# A helical minibinder against a BEACH-type PH domain

This site on a BEACH-type PH domain-containing protein from Bacteroidota mixes exposed aromatic rings with charged side chains and open backbone. A binder, here an 86-residue helical one, has to cover the greasy parts while compensating the polar groups for the water they lose. Every structure and verdict on binding below comes from computation, not measurement.

Target sequence: MTVKLYPNEVVLKAGDTSQVIDNTTVDGKLIVTNQRIYFRPMSEESDRFNLEILFENILEVIFYSRGFFMTKGLNIVTRDGKSYMFPLKKRDEIGQLINKMY

Starting binder: SEEERKETEKQMRDLAVEMGFTIKNMREIGEPARELEAEVRELIKEIEKYMGDARAYEIIREKFREVVERFKEVRKRVREERRRRQ

Folding the sequences together gives this model.
């Protein structure tokens, strides 16, 4: 599956992650560009679970660790009050980049 | 409980890492962010003092969020000024 980029959009960083939707874990990539954050599911059957977060809609980005293995992640809180939890091995690198963009 | 305290310690360590990256970003802006950087450094001291205290964690996180909002305003202004002076 490919991500259709906006004009002048450049991918800056990407990391393997997942989303829990309706008690189902959807694996994919978190892609950070110069224009937005995009969650791309691994398979085309899960394409309806694509997620776009515009930088102007981010209220807060919270670094977290969770679970038995202390899995690092980012909790992206949007201005409408929604919370998107992204477990990420590259949490520090990706979090630092996002903090520069909003 | 001891379990809750240990979970709070994890949250506070993650918050301190987050604060460290914010300080790095503030130093890239320079003098206009100097007072804000000092505020974040004081919050790191509060994390150390109250490690594991869940109520302190919430207060420190809220104070940090407020500092970051002010930093974003300063950063936006500085970036616009620097663009105009190319």
């Amino acid at each position: 599956m490919t991500v259709k980029l906006y004009p002048n959009e450049v991918v800056l960083k990407a990391g393997d992650t997942s989303q829990v939707i309706d008690n189902t874990t959807v694996d994919g990539k978190l892609i950070v560009t110069n224009q937005r954050i995009y969650f791309r599911p691994m398979s085309e059957e899960s394409d309806r679970f694509n997620l776009e977060i515009l930088f102007e809609n981010i209220l807060e980005v919270i670094f977290y660790s969770r679970g038995f293995f202390m899995t690092k992640g980012l909790n992206i809180v949007t201005r409408d009050g929604k919370s998107y939890m992204f477990p990420l091995k590259k949490r520090d690198e990706i979090g630092q980049l996002i903090n520069k963009m909003y | 409980s001891e379990e809750e305290r240990k979970e709070t310690e994890k949250q506070m360590r993650d918050l301190a890492v987050e604060m460290g990256f914010t300080i790095k970003n503030m130093r890239e802006i320079g003098e206009p962010a100097r007072e804000l950087e000092a505020e974040v450094r004081e919050l790191i001291k509060e994390i150390e003092k109250y490690m594991g205290d869940a109520r302190a964690y919430e207060i420190i996180r809220e104070k940090f969020r407020e500092v970051v909002e002010r930093f974003k305003e300063v950063r936006k202004r500085v970036r616009e000024e620097r663009r105009r002076r190319q």

Each step modifies the working design, the best variant so far. Replacements are always in the binder, and three-letter names denote target residues unless marked otherwise.

## The Phe63 patch and the target's C-terminus

The first step changes glutamate 18 to glutamine and phenylalanine 21 to tryptophan. Both old residues lie against Phe63, and the phenylalanine also meets Asp92 and Gln96. The pair is predicted to improve binding and is kept. Tryptophan holds the same partners, while glutamine adds hydrogen bonds to the backbone of Val61 and Phe63. These may explain the gain, though neither replacement is isolated.

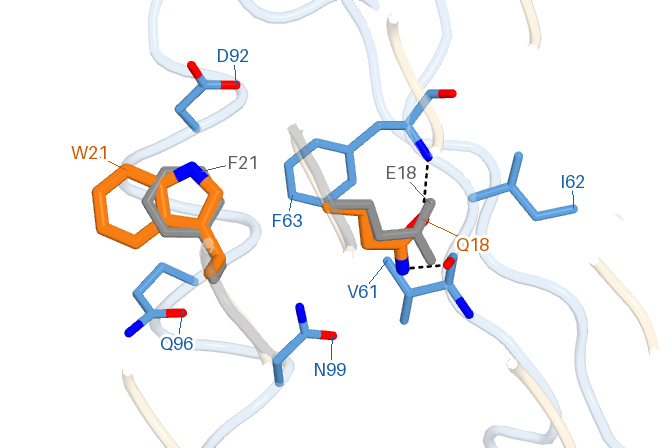
Glutamate 18 to glutamine and phenylalanine 21 to tryptophan, old side chains gray and new orange, with target Val61, Phe63 and Gln96 in blue. These views use one predicted model apiece and draw its polar contacts as dashes; the description keeps to bonds found in a majority of the models.

On helix 3, lysine 72 to arginine alters a residue resting on Tyr102, near the like charge of target Arg79. Predicted affinity is higher, and arginine stays. It keeps both neighbors and hydrogen-bonds to the backbone of Phe55, Ile58 and Tyr102, probably because its broad guanidinium can serve several carbonyls at once. Meanwhile, binder Trp21 slips off Phe63 and Asp92.

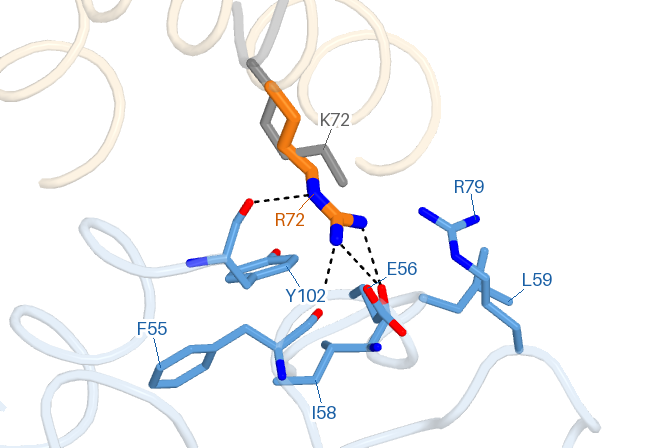
Lysine 72 to arginine, with target Phe55, Ile58, Arg79 and Tyr102.

The binder's own Arg79 bonds to the Lys100 backbone. Changing arginine 79 to lysine is predicted to be harmless but brings no gain, so it is not adopted. Lysine only grazes Lys100, suggesting that this bond is dispensable.

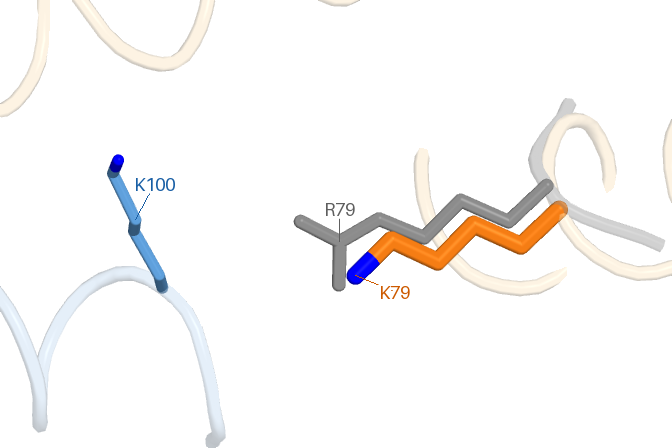
Arginine 79 to lysine, beside target Lys100.

## Around Glu60 and the target's last helix

One step combines asparagine 25 to glycine, tyrosine 57 to lysine and arginine 61 to alanine. The asparagine bonds to Gln96, the tyrosine brushes Ile62, and the arginine lies on Ile62 while pairing with Glu60. The variant badly underperforms in silico and cannot be placed reliably. A lost salt bridge or a glycine-loosened helix could be responsible.

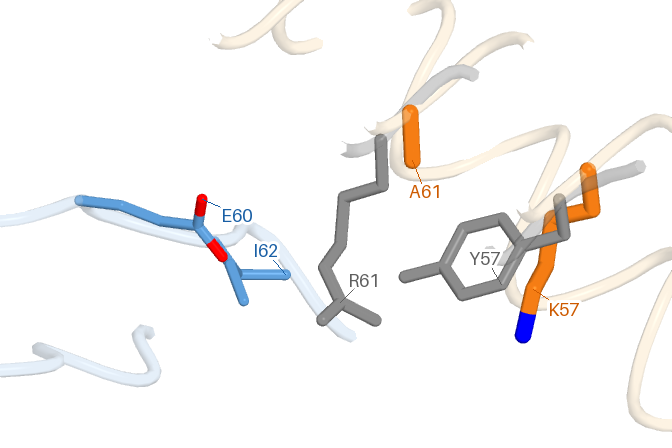
Arginine 61 to alanine and tyrosine 57 to lysine, near target Glu60 and Ile62.

Next come asparagine 25 to glutamate, alanine 38 to serine and valine 68 to lysine. The asparagine bonds to Gln96, the alanine has no stable target partner, and the valine leans on Tyr102. Together they are predicted to impair binding. Glutamate settles against Lys100, serine stays unengaged, and lysine merely skims Val61. Binder Glu69 loses its salt bridge to target Arg79, and binder Arg72 releases Phe55 and Ile58, which may account for the cost.

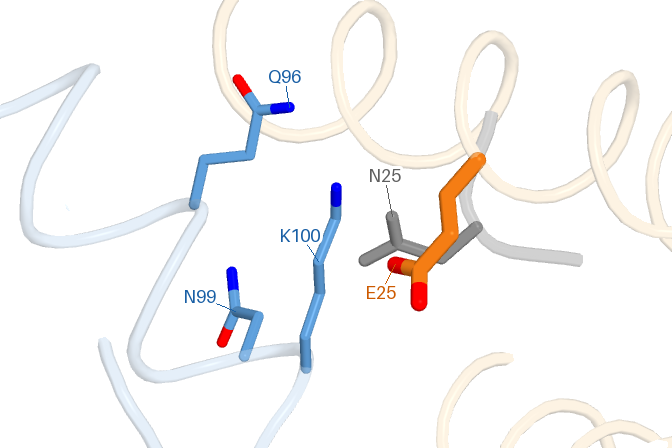
Asparagine 25 to glutamate, with target Gln96, Asn99 and Lys100.

Arginine 75 to lysine exchanges a hydrogen-bond donor to the backbone of Asn99 and Tyr102. Predicted affinity hardly moves, and arginine remains. Lysine reaches the same backbone, so either cation appears adequate.

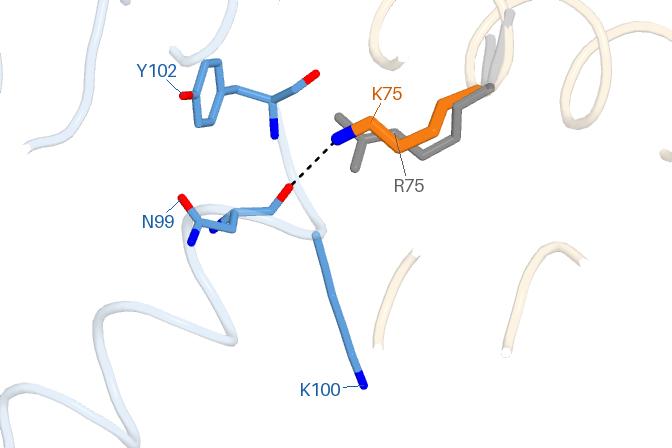
Arginine 75 to lysine, with target Asn99 and Tyr102.

## Along the strand from Ser65 to Leu59

Aspartate 14 to serine concerns a residue that sits against Phe63 and Tyr64, bonds to the backbone and side chain of Ser65, and forms a salt bridge with Arg91. The replacement is predicted to destabilize the complex. Serine retains all these partners but offers Arg91 only a neutral hydrogen bond, so the charge itself seems to matter.

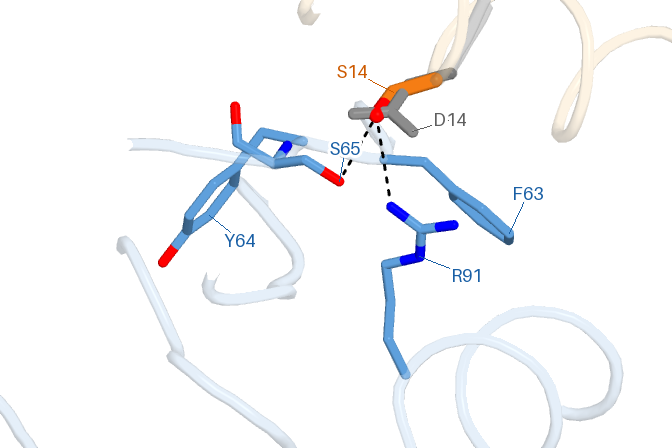
Aspartate 14 to serine, with target Phe63, Tyr64, Ser65 and Arg91.

Arginine 65 to histidine comes with arginine 75 to glutamine. The former arginine lies across Leu59 and Glu60, and the latter holds the Asn99 and Tyr102 backbone. Predicted affinity is far lower, and no dependable binding geometry emerges. Removing both long cations plausibly loosens helix 3 from the target, but their shares cannot be separated.

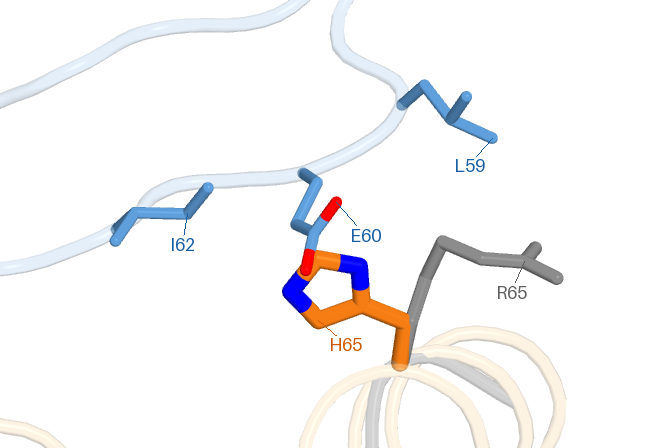
Arginine 65 to histidine, laid onto the earlier pose beside target Leu59, Glu60 and Ile62.

## The Tyr102 and Phe63 surfaces

Valine 68 to arginine replaces a small hydrophobic contact with Tyr102. This variant underperforms in silico. Arginine still touches Tyr102 and adds a bond to its backbone, and other contacts form elsewhere, although binder Asn25 loses its bond to Gln96. The contacts do not readily explain the decline.

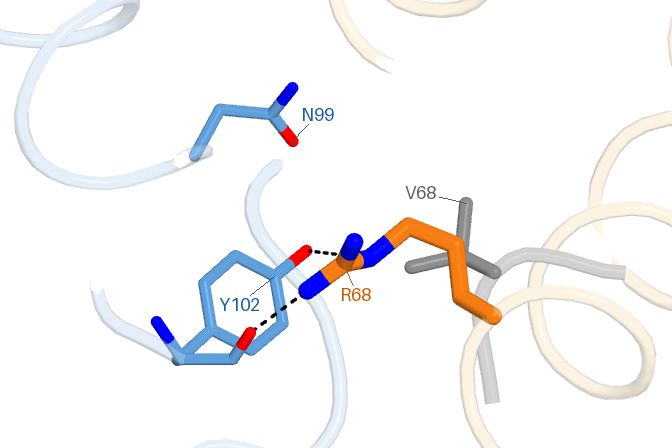
Valine 68 to arginine, with target Asn99 and Tyr102.

Tryptophan 21 to phenylalanine restores the starting residue where the indole now rests only on Gln96. The reversal is predicted to stabilize the complex and enters the working design. The smaller ring meets Phe63, Asp92 and Gln96 together, apparently a better fit. This hints that glutamine supplied the first step's gain, although position 72 has changed since.

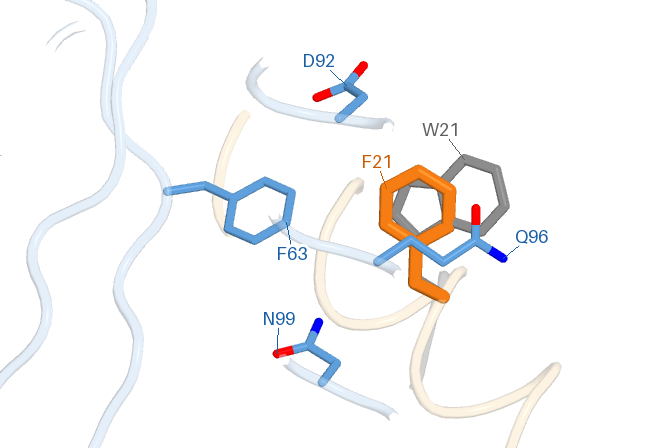
Tryptophan 21 to phenylalanine, among target Phe63, Asp92 and Gln96.

Glutamine 18 to phenylalanine is paired with arginine 75 to leucine. The glutamine touches Phe63 and bonds to the Val61 backbone, while the arginine bonds to that of Asn99 and Tyr102. The pair is predicted to be very harmful, leaving the binder's placement uncertain. Neither new side chain can hydrogen-bond, and the ring may also crowd the strand.

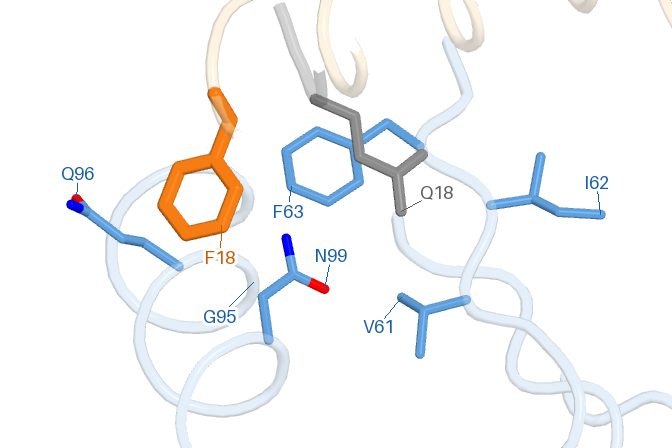
Glutamine 18 to phenylalanine, laid onto the earlier pose near target Val61, Phe63 and Asn99.

Phenylalanine 21 to tyrosine and arginine 65 to glycine alter, respectively, the contacts with Phe63, Asp92 and Gln96 and those with Leu59 and Glu60. Predicted affinity falls sharply, with no trustworthy arrangement of the chains. The hydroxyl may be hard to accommodate, or glycine may cost both packing and helix stability.

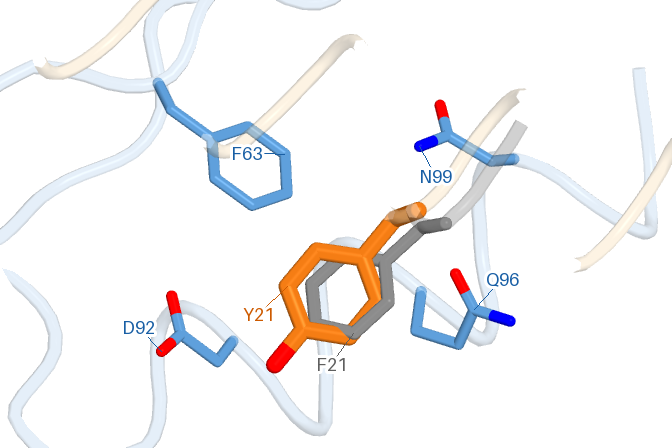
Phenylalanine 21 to tyrosine, with target Phe63, Asp92 and Gln96.

Phenylalanine 21 to serine changes that same ring alone. It is predicted to impair binding severely. Serine hydrogen-bonds to Gln96 and Asn99 but leaves Phe63, and binder Arg72 loses its bond to Phe55. Small polar contacts seem a poor substitute for buried aromatic surface.

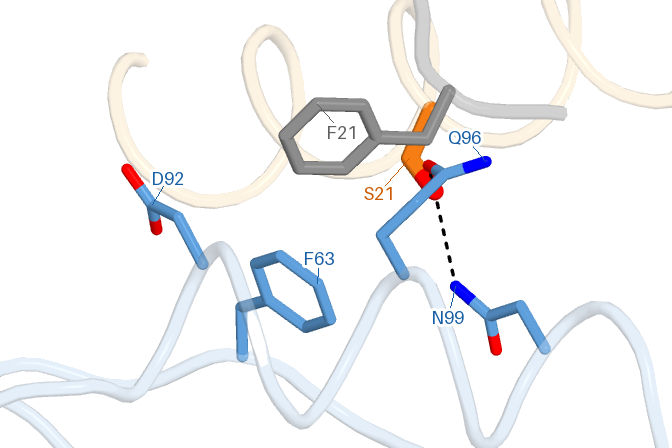
Phenylalanine 21 to serine, with target Phe63, Gln96 and Asn99.

## The strand edge and its surroundings

Glutamine 18 to arginine revisits the contact with Phe63 and the Val61 backbone. The variant performs about equally in silico and is not carried forward. The binder shifts, with arginine pairing with Glu60 and lying on Ile62. Binder Phe21 gains Ile62 and Tyr64 while binder Asp14 comes off Phe63 and Tyr64, so gains and losses may cancel.

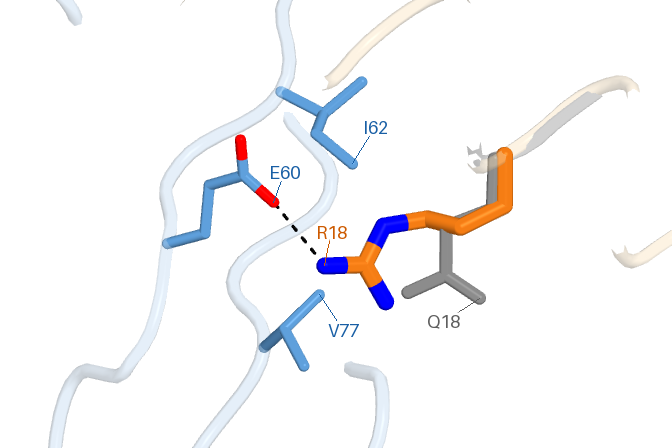
Glutamine 18 to arginine near target Glu60 and Ile62, with the old binder laid onto the new pose.

Another step changes glutamate 7 to aspartate, lysine 10 to asparagine and glutamine 18 to glycine. The old residues respectively skim Ser65, rest on Met70, and engage Val61 and Phe63. The combination outperforms in silico and becomes the working design. Aspartate has no lasting contact, asparagine keeps Met70, and glycine just brushes Phe63 and Asn99. Binder Arg61 now also presses against Glu60. Less bulk might allow closer seating, but the contacts give no clear explanation and no single replacement can be credited.

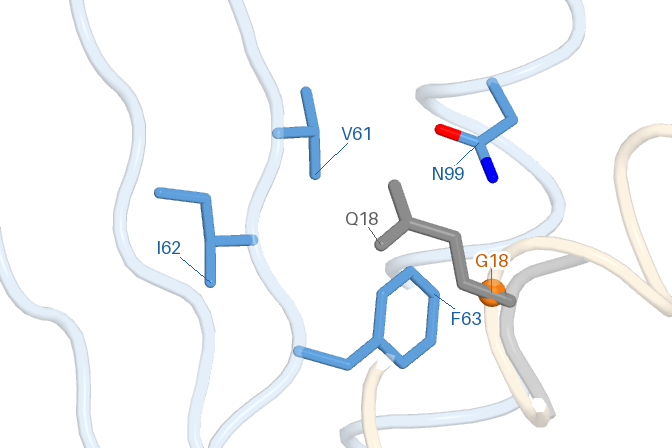
Glutamine 18 to glycine, with target Val61, Phe63 and Asn99.

Aspartate 14 to proline and arginine 72 to glutamate involve both the network at Ser65 and Arg91 and the backbone bonds to Phe55, Ile58 and Tyr102. They are predicted to destabilize the complex greatly, and its geometry is unresolved. Proline probably distorts helix 1, while glutamate cannot donate to carbonyls.

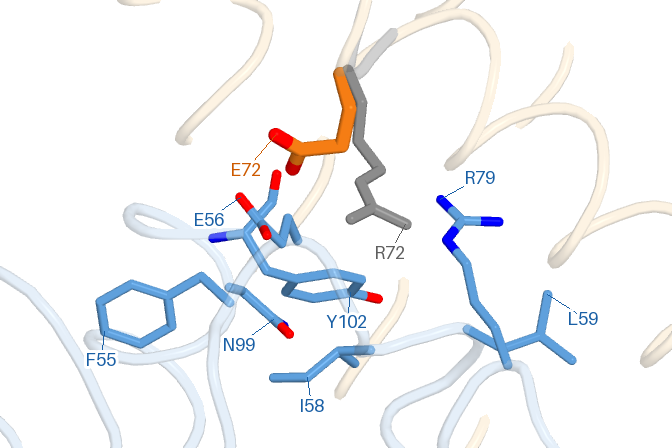
Arginine 72 to glutamate, laid onto the earlier pose with target Phe55, Ile58 and Tyr102.

Aspartate 14 to leucine changes only the partner of Ser65 and Arg91. Predicted affinity is much lower, with no convincing docked position. Leucine lacks both the charge and the hydrogen bonding, which would explain a heavier penalty than serine's.

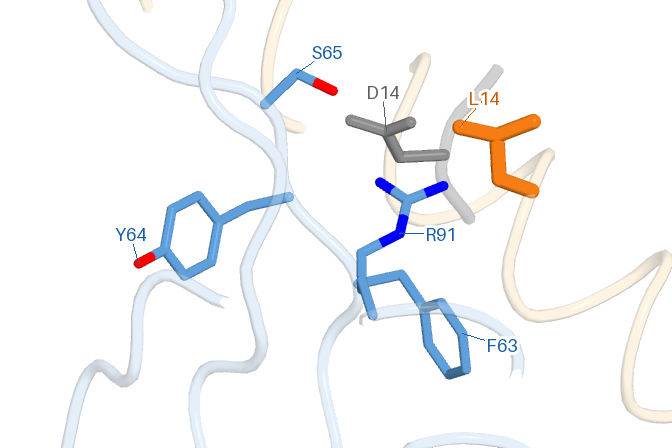
Aspartate 14 to leucine, laid onto the earlier pose with target Ser65 and Arg91.

Lysine 24 to isoleucine alters a glancing contact with Gln96. It is predicted to make little difference and is not kept. Isoleucine touches Gln96 just as lightly, suggesting a peripheral position.

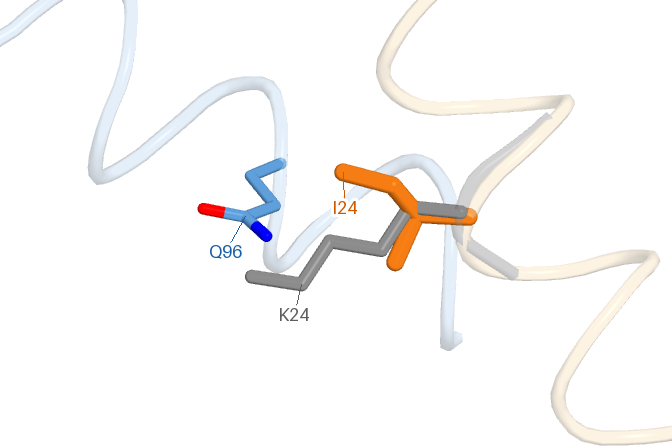
Lysine 24 to isoleucine, beside target Gln96.

## The whole interface

The best design carries binder Asp7, Asn10, Gly18 and Arg72, with Phe21 restored. Its modelled interface is confident, and its predicted affinity is far higher than the start's.

Best design: SEEERKDTENQMRDLAVGMGFTIKNMREIGEPARELEAEVRELIKEIEKYMGDARAYEIIREKFREVVERFREVRKRVREERRRRQ

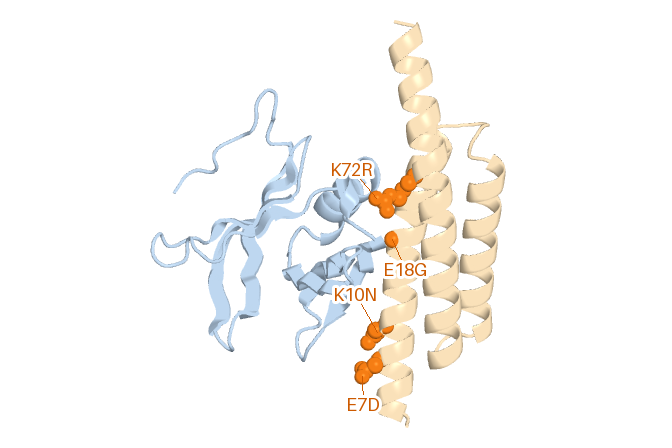
The final complex, target pale blue and binder pale orange, with side chains that differ from the start as orange spheres.

On helix 1, the predictions favor an aspartate at 14 to join Ser65 and Arg91, and a phenylalanine at 21 against Phe63, Asp92 and Gln96. On helix 3, they favor arginine at 72 and arginine or lysine at 75, donating to the backbone around the target's C-terminus, with a compact valine at 68 against Tyr102. The arginines at 61 and 65, beside Glu60, look worth keeping, though that evidence comes from combined replacements.

Binder position 18 accommodates glutamine, arginine or glycine, and binder positions 24 and 79 tolerate the replacements tried. The predictions argue against an uncharged residue at 14, a small polar or oversized one at 21, and a long cation at 68.